Designing a minibinder against a DUF2750 domain-containing protein

Let us begin with an aspartate. It sits on a loop of our target, a DUF2750 domain-containing protein from Bacteroidota, and three helices of our 91-residue starting minibinder converge on it.

Here is the target: MLTSKQIDEILAKTPLKRYKYFMRTAVKEEQIWSLSNDEGWLLLDLASNQDKSAFAVFPHEEFAEIFHRQVGYEGFSAVPLDLYEFIEWLDGLEAEHIEVAVFPTPDLQSVVVRAAHLKDDFQAEFDKDKDENED

And here is the starting binder: MKTREELVEEIRELLIKLLKSNDEEERRELKRKIVELFRQIVALPPSDEDGYYVEAVGAGLAEEFFERLMNMPDEEFIQIMKRAFGPPEIQ

This is the structural model for those sequences.
Amino acid sequence: MLTSKQIDEILAKTPLKRYKYFMRTAVKEEQIWSLSNDEGWLLLDLASNQDKSAFAVFPHEEFAEIFHRQVGYEGFSAVPLDLYEFIEWLDGLEAEHIEVAVFPTPDLQSVVVRAAHLKDDFQAEFDKDKDENED
Amino acid sequence: MKTREELVEEIRELLIKLLKSNDEEERRELKRKIVELFRQIVALPPSDEDGYYVEAVGAGLAEEFFERLMNMPDEEFIQIMKRAFGPPEIQ
């Protein structure tokens, strides 16, 4: 369980640093978090193109809950997702042209990437994890 | 056009005033100004950092979201702003 100080320190990271924190954490925990209700997953519109949607992901339950409390989507709650099931699902998200909003924070800012790009980044992260002699 | 850093600094200055205010009308006006600056941040164009786009998400609920910010208790509002934009520097 994260302390309040840890939460604030992590939230203070730049969006790219939060992206890398998410990647590292997801691989370590073999789990990610998102927001779901009884009918499905939360999809967010993008400021750049409101006709596009993004699937929001978080490294820990606490951050999904913080974001959800702020945006106030009725009936949603934080839900864990197995990392490897999520990675498999990225092919489907890519085919549907749904992007991924990685670790959005209360200022509504997020790294937004194509699902295929995120899948490639996970492969790179696994390769780093296997080679423990990297500098 | 103001940068994100300029808008965040203005929000932090207003948060200091809000933390010190005991006048209900003044507090509501300070919240309104903070929310207006937040709207400007959400409206900023996407940025690129090392090939990763950073942009606002969830803006389609912006009016409902900002209305909720205006109507919540001040202490909850302050907590959300601190998490969004960092604590103001206390002098």

That aspartate is Asp107. Nearby, the binder's second strand pairs with the target strand carrying Ser110 and Val112, and the binder loop that follows runs past target Asp45.

All the structures and binding effects we discuss are computed, not measured. A script makes each candidate by substituting residues in the best binder so far, which we call the parent.

Candidate 1. Phe85Ile versus the parent: predicted to be worse. In the binder's fourth helix, Phe85 lies against target Asp107, whereas isoleucine finds no lasting contact. Probably the shorter, branched side chain cannot reach the loop that the ring covers. We keep the parent.

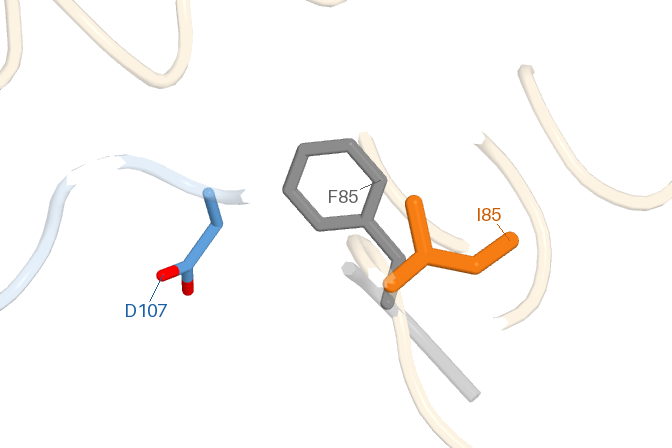
Phe85Ile beside target Asp107, with the old side chain in gray, the new one in orange and the target in blue. Here and below, any dashes link polar atoms that lie close in one sampled model; a bond that most other predictions lack is treated as absent in the text.

Candidate 2. With Tyr52Asp applied, binding is expected to be greatly reduced. Tyr52, on the binder's second strand, nestles among target Leu16, Tyr19, Val111, Val113 and His117 and hydrogen-bonds to Asp121. Aspartate keeps none of this. It likely leaves a largely nonpolar pocket empty while bringing negative charge toward an acid.

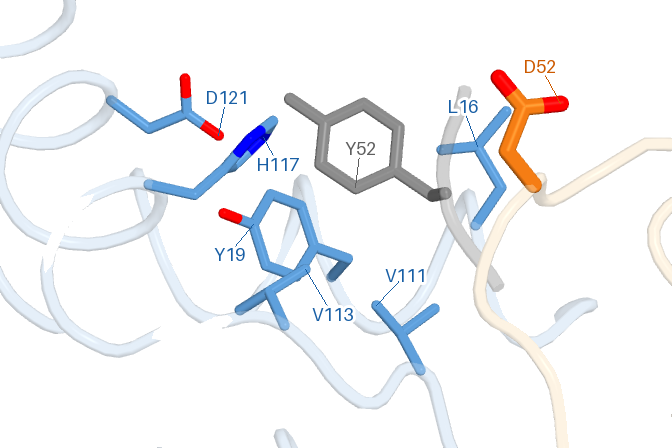
Tyr52Asp among target Leu16, Tyr19, Val111, Val113, His117 and Asp121.

Candidate 3. Benchmarked against the parent, the Tyr52Glu variant ranks far lower for predicted binding. Glutamate is one carbon longer than aspartate, yet of the tyrosine's partners it retains only target Leu16. Extra reach apparently cannot replace an aromatic ring, and the tyrosine stays.

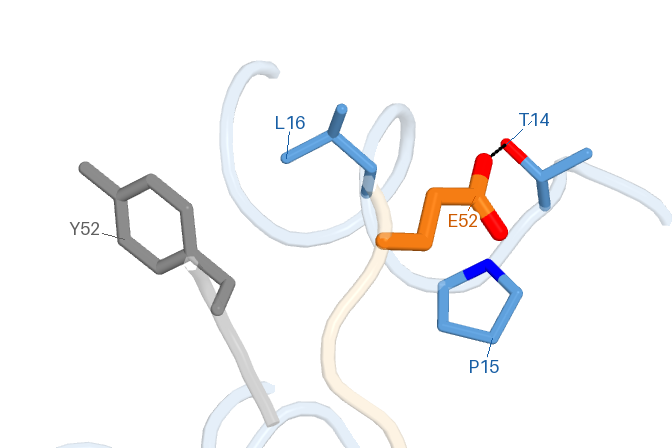
Tyr52Glu near target Thr14, Pro15 and Leu16, with the old binder laid onto the new pose.

Candidate 4. For the Phe38Met + Tyr53His variant, computed affinity holds about steady. In the binder's second helix, methionine gives up the ring's contact with target Asp107 and only grazes Pro106. On the second strand, histidine keeps the hydrogen bond to target Val112, which makes sense for a bond between backbones. Neither is carried forward.

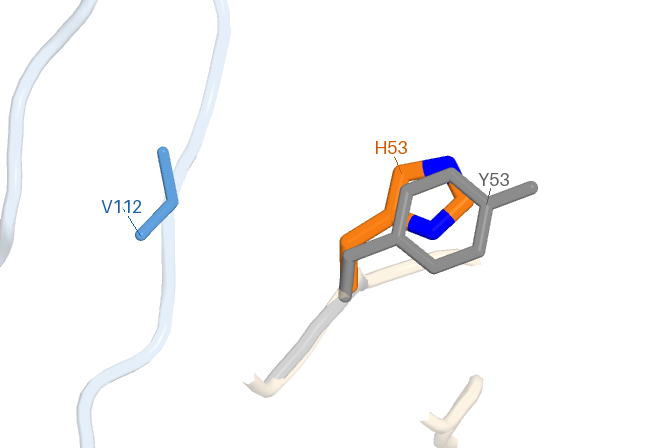
Tyr53His alongside target Val112.

Candidate 5. The substitution set Phe38Trp + Ile80Ser is predicted to underperform the parent. Tryptophan stays against target Asp107 and adds a hydrogen bond to its backbone. Serine, in the fourth helix, loses most of isoleucine's contact with target Gln70. That loss may outweigh the new bond, but we cannot separate the two.

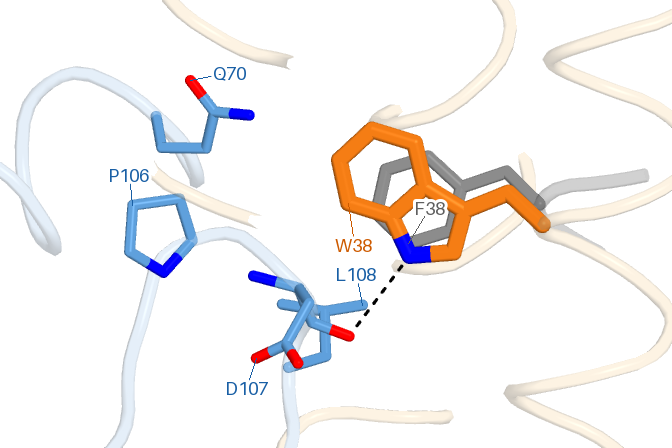
Phe38Trp with target Gln70, Pro106, Asp107 and Leu108.

Candidate 6. Ala59Gly, set against the parent, comes out better in the prediction. In the loop after the second strand, alanine's backbone hydrogen-bonds to target Asp45, while glycine merely brushes it. The contacts do not explain the gain, though glycine may let the loop bend with less strain. This becomes the parent.

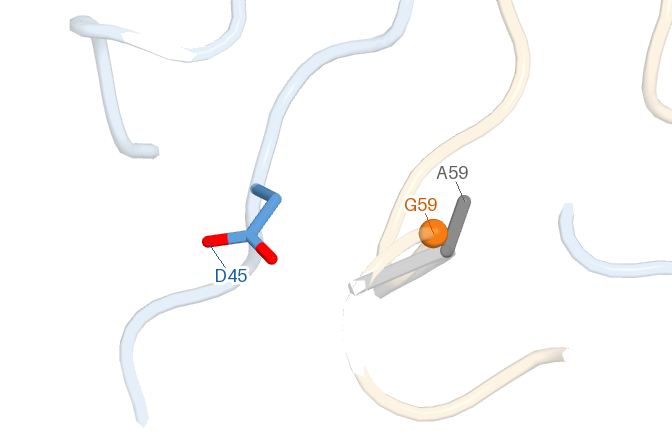
Ala59Gly next to target Asp45.

Candidate 7. With Phe65Tyr + Arg68Met applied, modelled binding is roughly maintained. Both lie in the binder's third helix. Tyrosine still meets target Gln70, Val71 and Leu108 and adds a hydrogen bond to the Pro106 backbone. Methionine forfeits arginine's bond to the backbone of target Val71. The effects may cancel, and the parent stands.

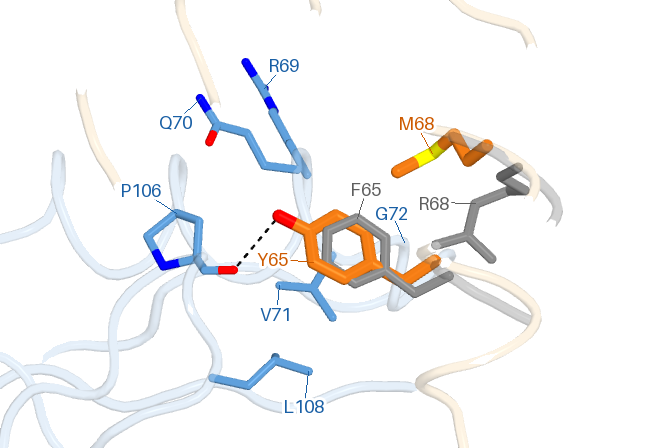
Phe65Tyr + Arg68Met facing target Gln70, Val71, Pro106 and Leu108.

Candidate 8. Compared with the parent, Val54Lys + Val57Leu ranks far lower for computed binding. Lysine, on the second strand, still touches target Pro15. Leucine, just past the strand, keeps target Leu44 but trades Ser110 for Ala101 and Pro104. Meanwhile, binder Glu55 and Gly60 lose hydrogen bonds to the target. Perhaps added bulk at one or both positions displaces this segment.

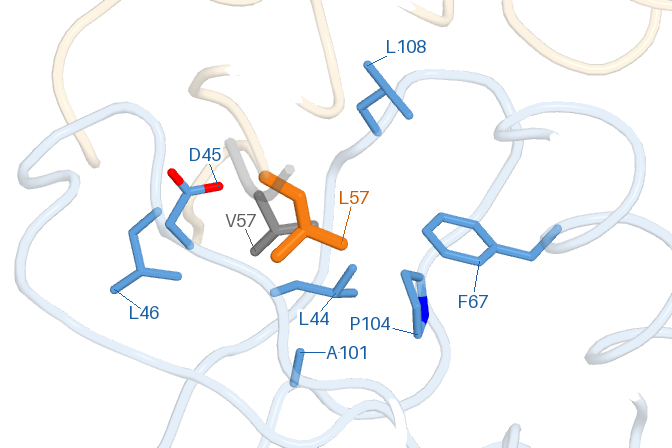
Val57Leu among target Leu44, Phe67, Ala101, Pro104 and Leu108.

Candidate 9. For Ile80Val + Arg83Gln, predicted affinity declines. Valine preserves the contact with target Gln70. One turn along the fourth helix, arginine's salt bridge to target Asp8 and contact with Leu11 give way to a hydrogen bond from glutamine to target Gln70. The lost arginine contacts are the likelier cause, though neither substitution is tested alone.

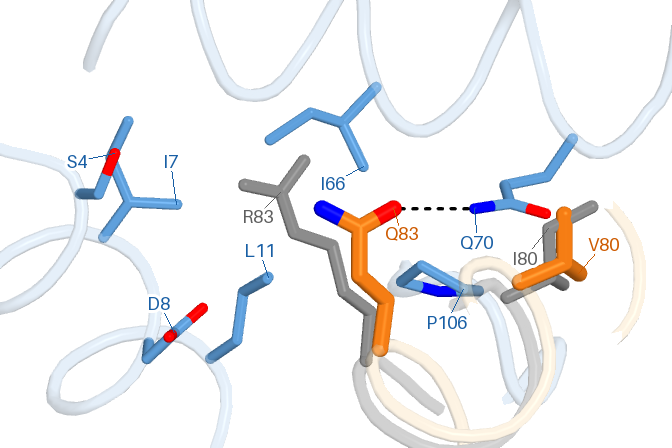
Ile80Val + Arg83Gln near target Asp8, Leu11, Ile66 and Gln70.

Candidate 10. The pair Glu55Gln + Ile80Leu is expected to underperform the parent. On the second strand, glutamine keeps glutamate's contacts with target Leu46, Ala47, Ser48, Ser110 and Val112, and removes a negative charge near target Glu99. Leucine still rests on target Gln70. These contacts leave the decline unexplained.

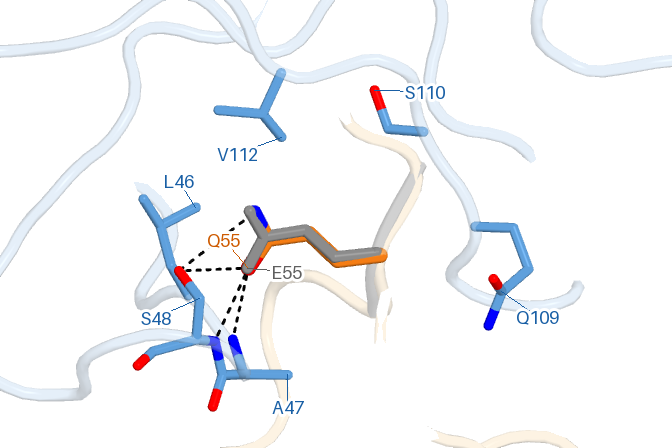
Glu55Gln with target Leu46, Ala47, Ser48, Ser110 and Val112.

Candidate 11. Glu49Lys + Gly59Ala versus the parent: computed to be worse. Binder position 49, on the first strand, only skims target Leu16 with either charge. Alanine regains its backbone hydrogen bond to target Asp45. The result fits the preference for glycine in candidate 6, although lysine may also contribute.

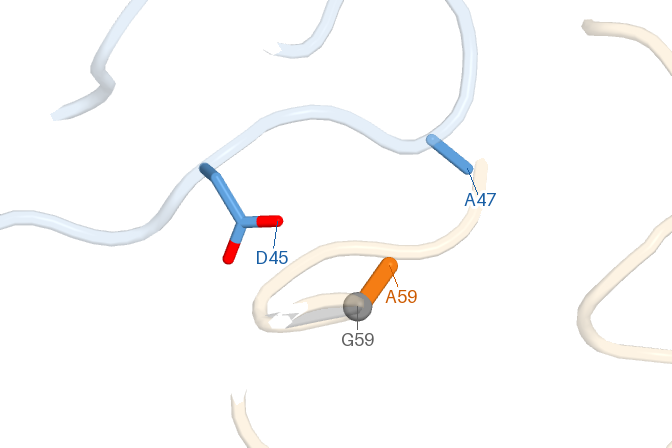
Gly59Ala beside target Asp45 and Ala47.

Candidate 12. With Leu61Val + Phe65Val applied, predicted binding is enhanced. In the loop, binder Val61 keeps target Tyr73 and picks up Val71. In the third helix, binder Val65 retains target Gln70 but releases Val71 and Leu108. The smaller side chains may fit together more comfortably, though the contacts offer no clear explanation. Both enter the parent.

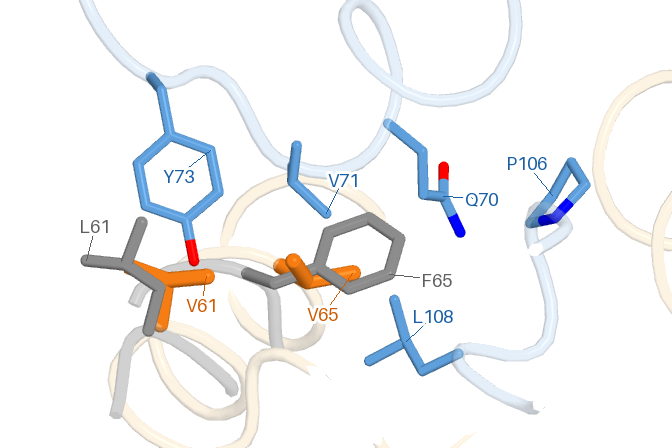
Leu61Val + Phe65Val facing target Gln70, Val71, Tyr73 and Leu108.

Candidate 13. Benchmarked against this parent, Tyr53Arg + Lys82Arg ranks about equally for modelled binding. Binder Arg53 keeps the backbone bond to target Val112, leans on that residue and forms a salt bridge with Glu99. Binder Arg82, in the fourth helix, just reaches target Asp8, where lysine had no stable partner. A new salt bridge evidently guarantees no gain, and we adopt neither.

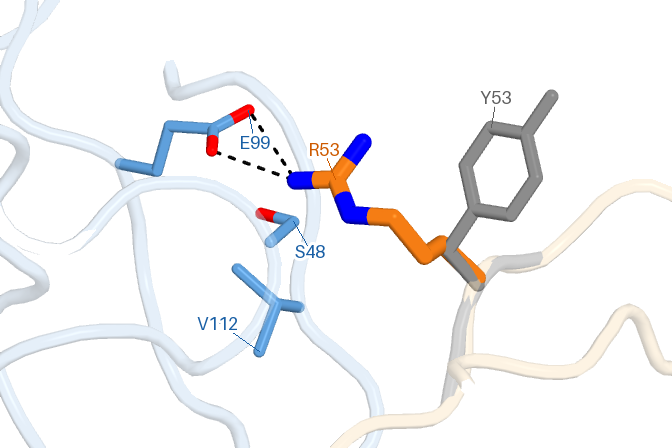
Tyr53Arg with target Ser48, Glu99 and Val112.

Candidate 14. For Arg4Met + Glu55Lys, expected affinity is about unchanged. In the first helix, methionine exchanges a salt bridge with target Asp107 for contact with Gln109. Lysine abandons glutamate's hydrogen bonds to target Ala47 and Ser48 but pairs with the previously like-charged Glu99. Gains and losses may balance, and the parent remains.

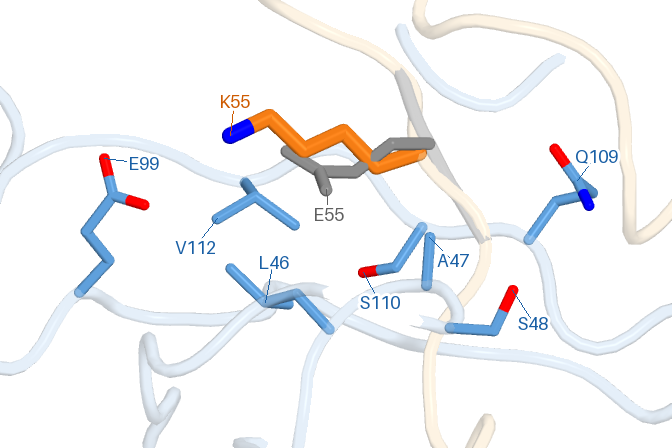
Glu55Lys among target Ala47, Ser48, Glu99, Ser110 and Val112.

Candidate 15. The substitution set Arg4Tyr + Tyr53Arg is predicted to outperform the parent. Binder Tyr4 replaces the salt bridge to target Asp107 with a hydrogen bond, and binder Arg53 again pairs with target Glu99. Since that arginine also appears in the neutral candidate 13, the tyrosine or the combination may be what helps. We carry both forward.

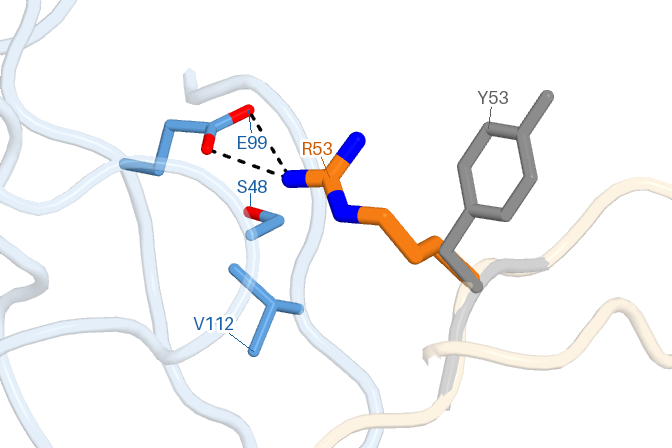
Tyr53Arg alongside target Ser48, Glu99 and Val112.

Candidate 16. Tyr4Leu + Gly58Val, set against the parent, comes out worse in the prediction. Leucine loses the hydrogen bond to target Asp107. In the loop, valine keeps the backbone bond to target Asp45 and touches Leu108, while binder Val42 loses its contact with that leucine. Either the missing bond or a crowded loop could be responsible.

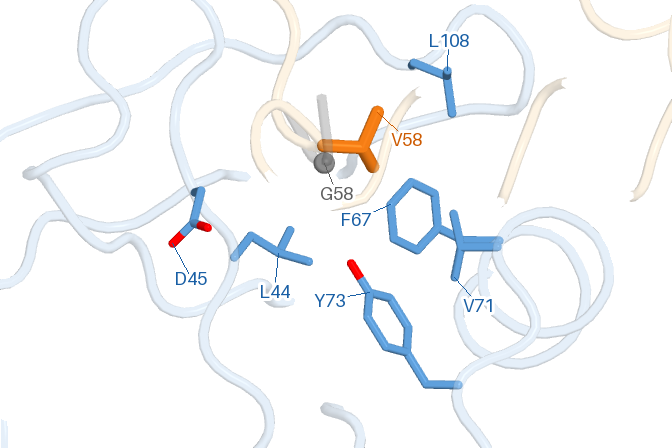
Gly58Val near target Leu44, Asp45, Phe67 and Leu108.

Our best design is therefore candidate 15, which carries Arg4Tyr + Tyr53Arg + Ala59Gly + Leu61Val + Phe65Val. It is predicted to bind far better than the starting design, and its interface is modelled with confidence.

Here is its sequence: MKTYEELVEEIRELLIKLLKSNDEEERRELKRKIVELFRQIVALPPSDEDGYRVEAVGGGVAEEVFERLMNMPDEEFIQIMKRAFGPPEIQ

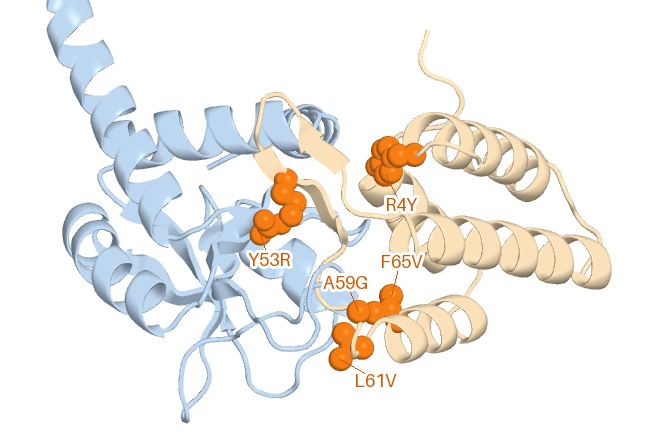
The whole final complex, with the target in pale blue, the binder in pale orange and the side chains that differ from the start as orange spheres.

So what does this target want? The predictions favor a binder strand paired with the target's own, with binder Tyr52 filling the pocket around target Tyr19 and Val113. They also favor glycine over alanine at binder position 59, and phenylalanine over isoleucine at 85, against target Asp107. Each of these side-chain preferences rests on single substitutions.

The paired substitutions give more tentative advice. On the binder, they favor a hydrogen-bonding tyrosine at 4 together with an arginine at 53 facing target Glu99, compact valines at 61 and 65, and keeping Ile80 along with the Arg83 that reaches target Asp8. Binder position 55 seems to accept either charge, at least when position 4 changes with it.

Above all, the predictions argue against an acid at binder position 52 and against swapping the valines at 54 and 57 together for larger residues. Less firmly, they suggest leaving Gly58 without a side chain, so that the binder's loop passes target Asp45 as a run of glycines.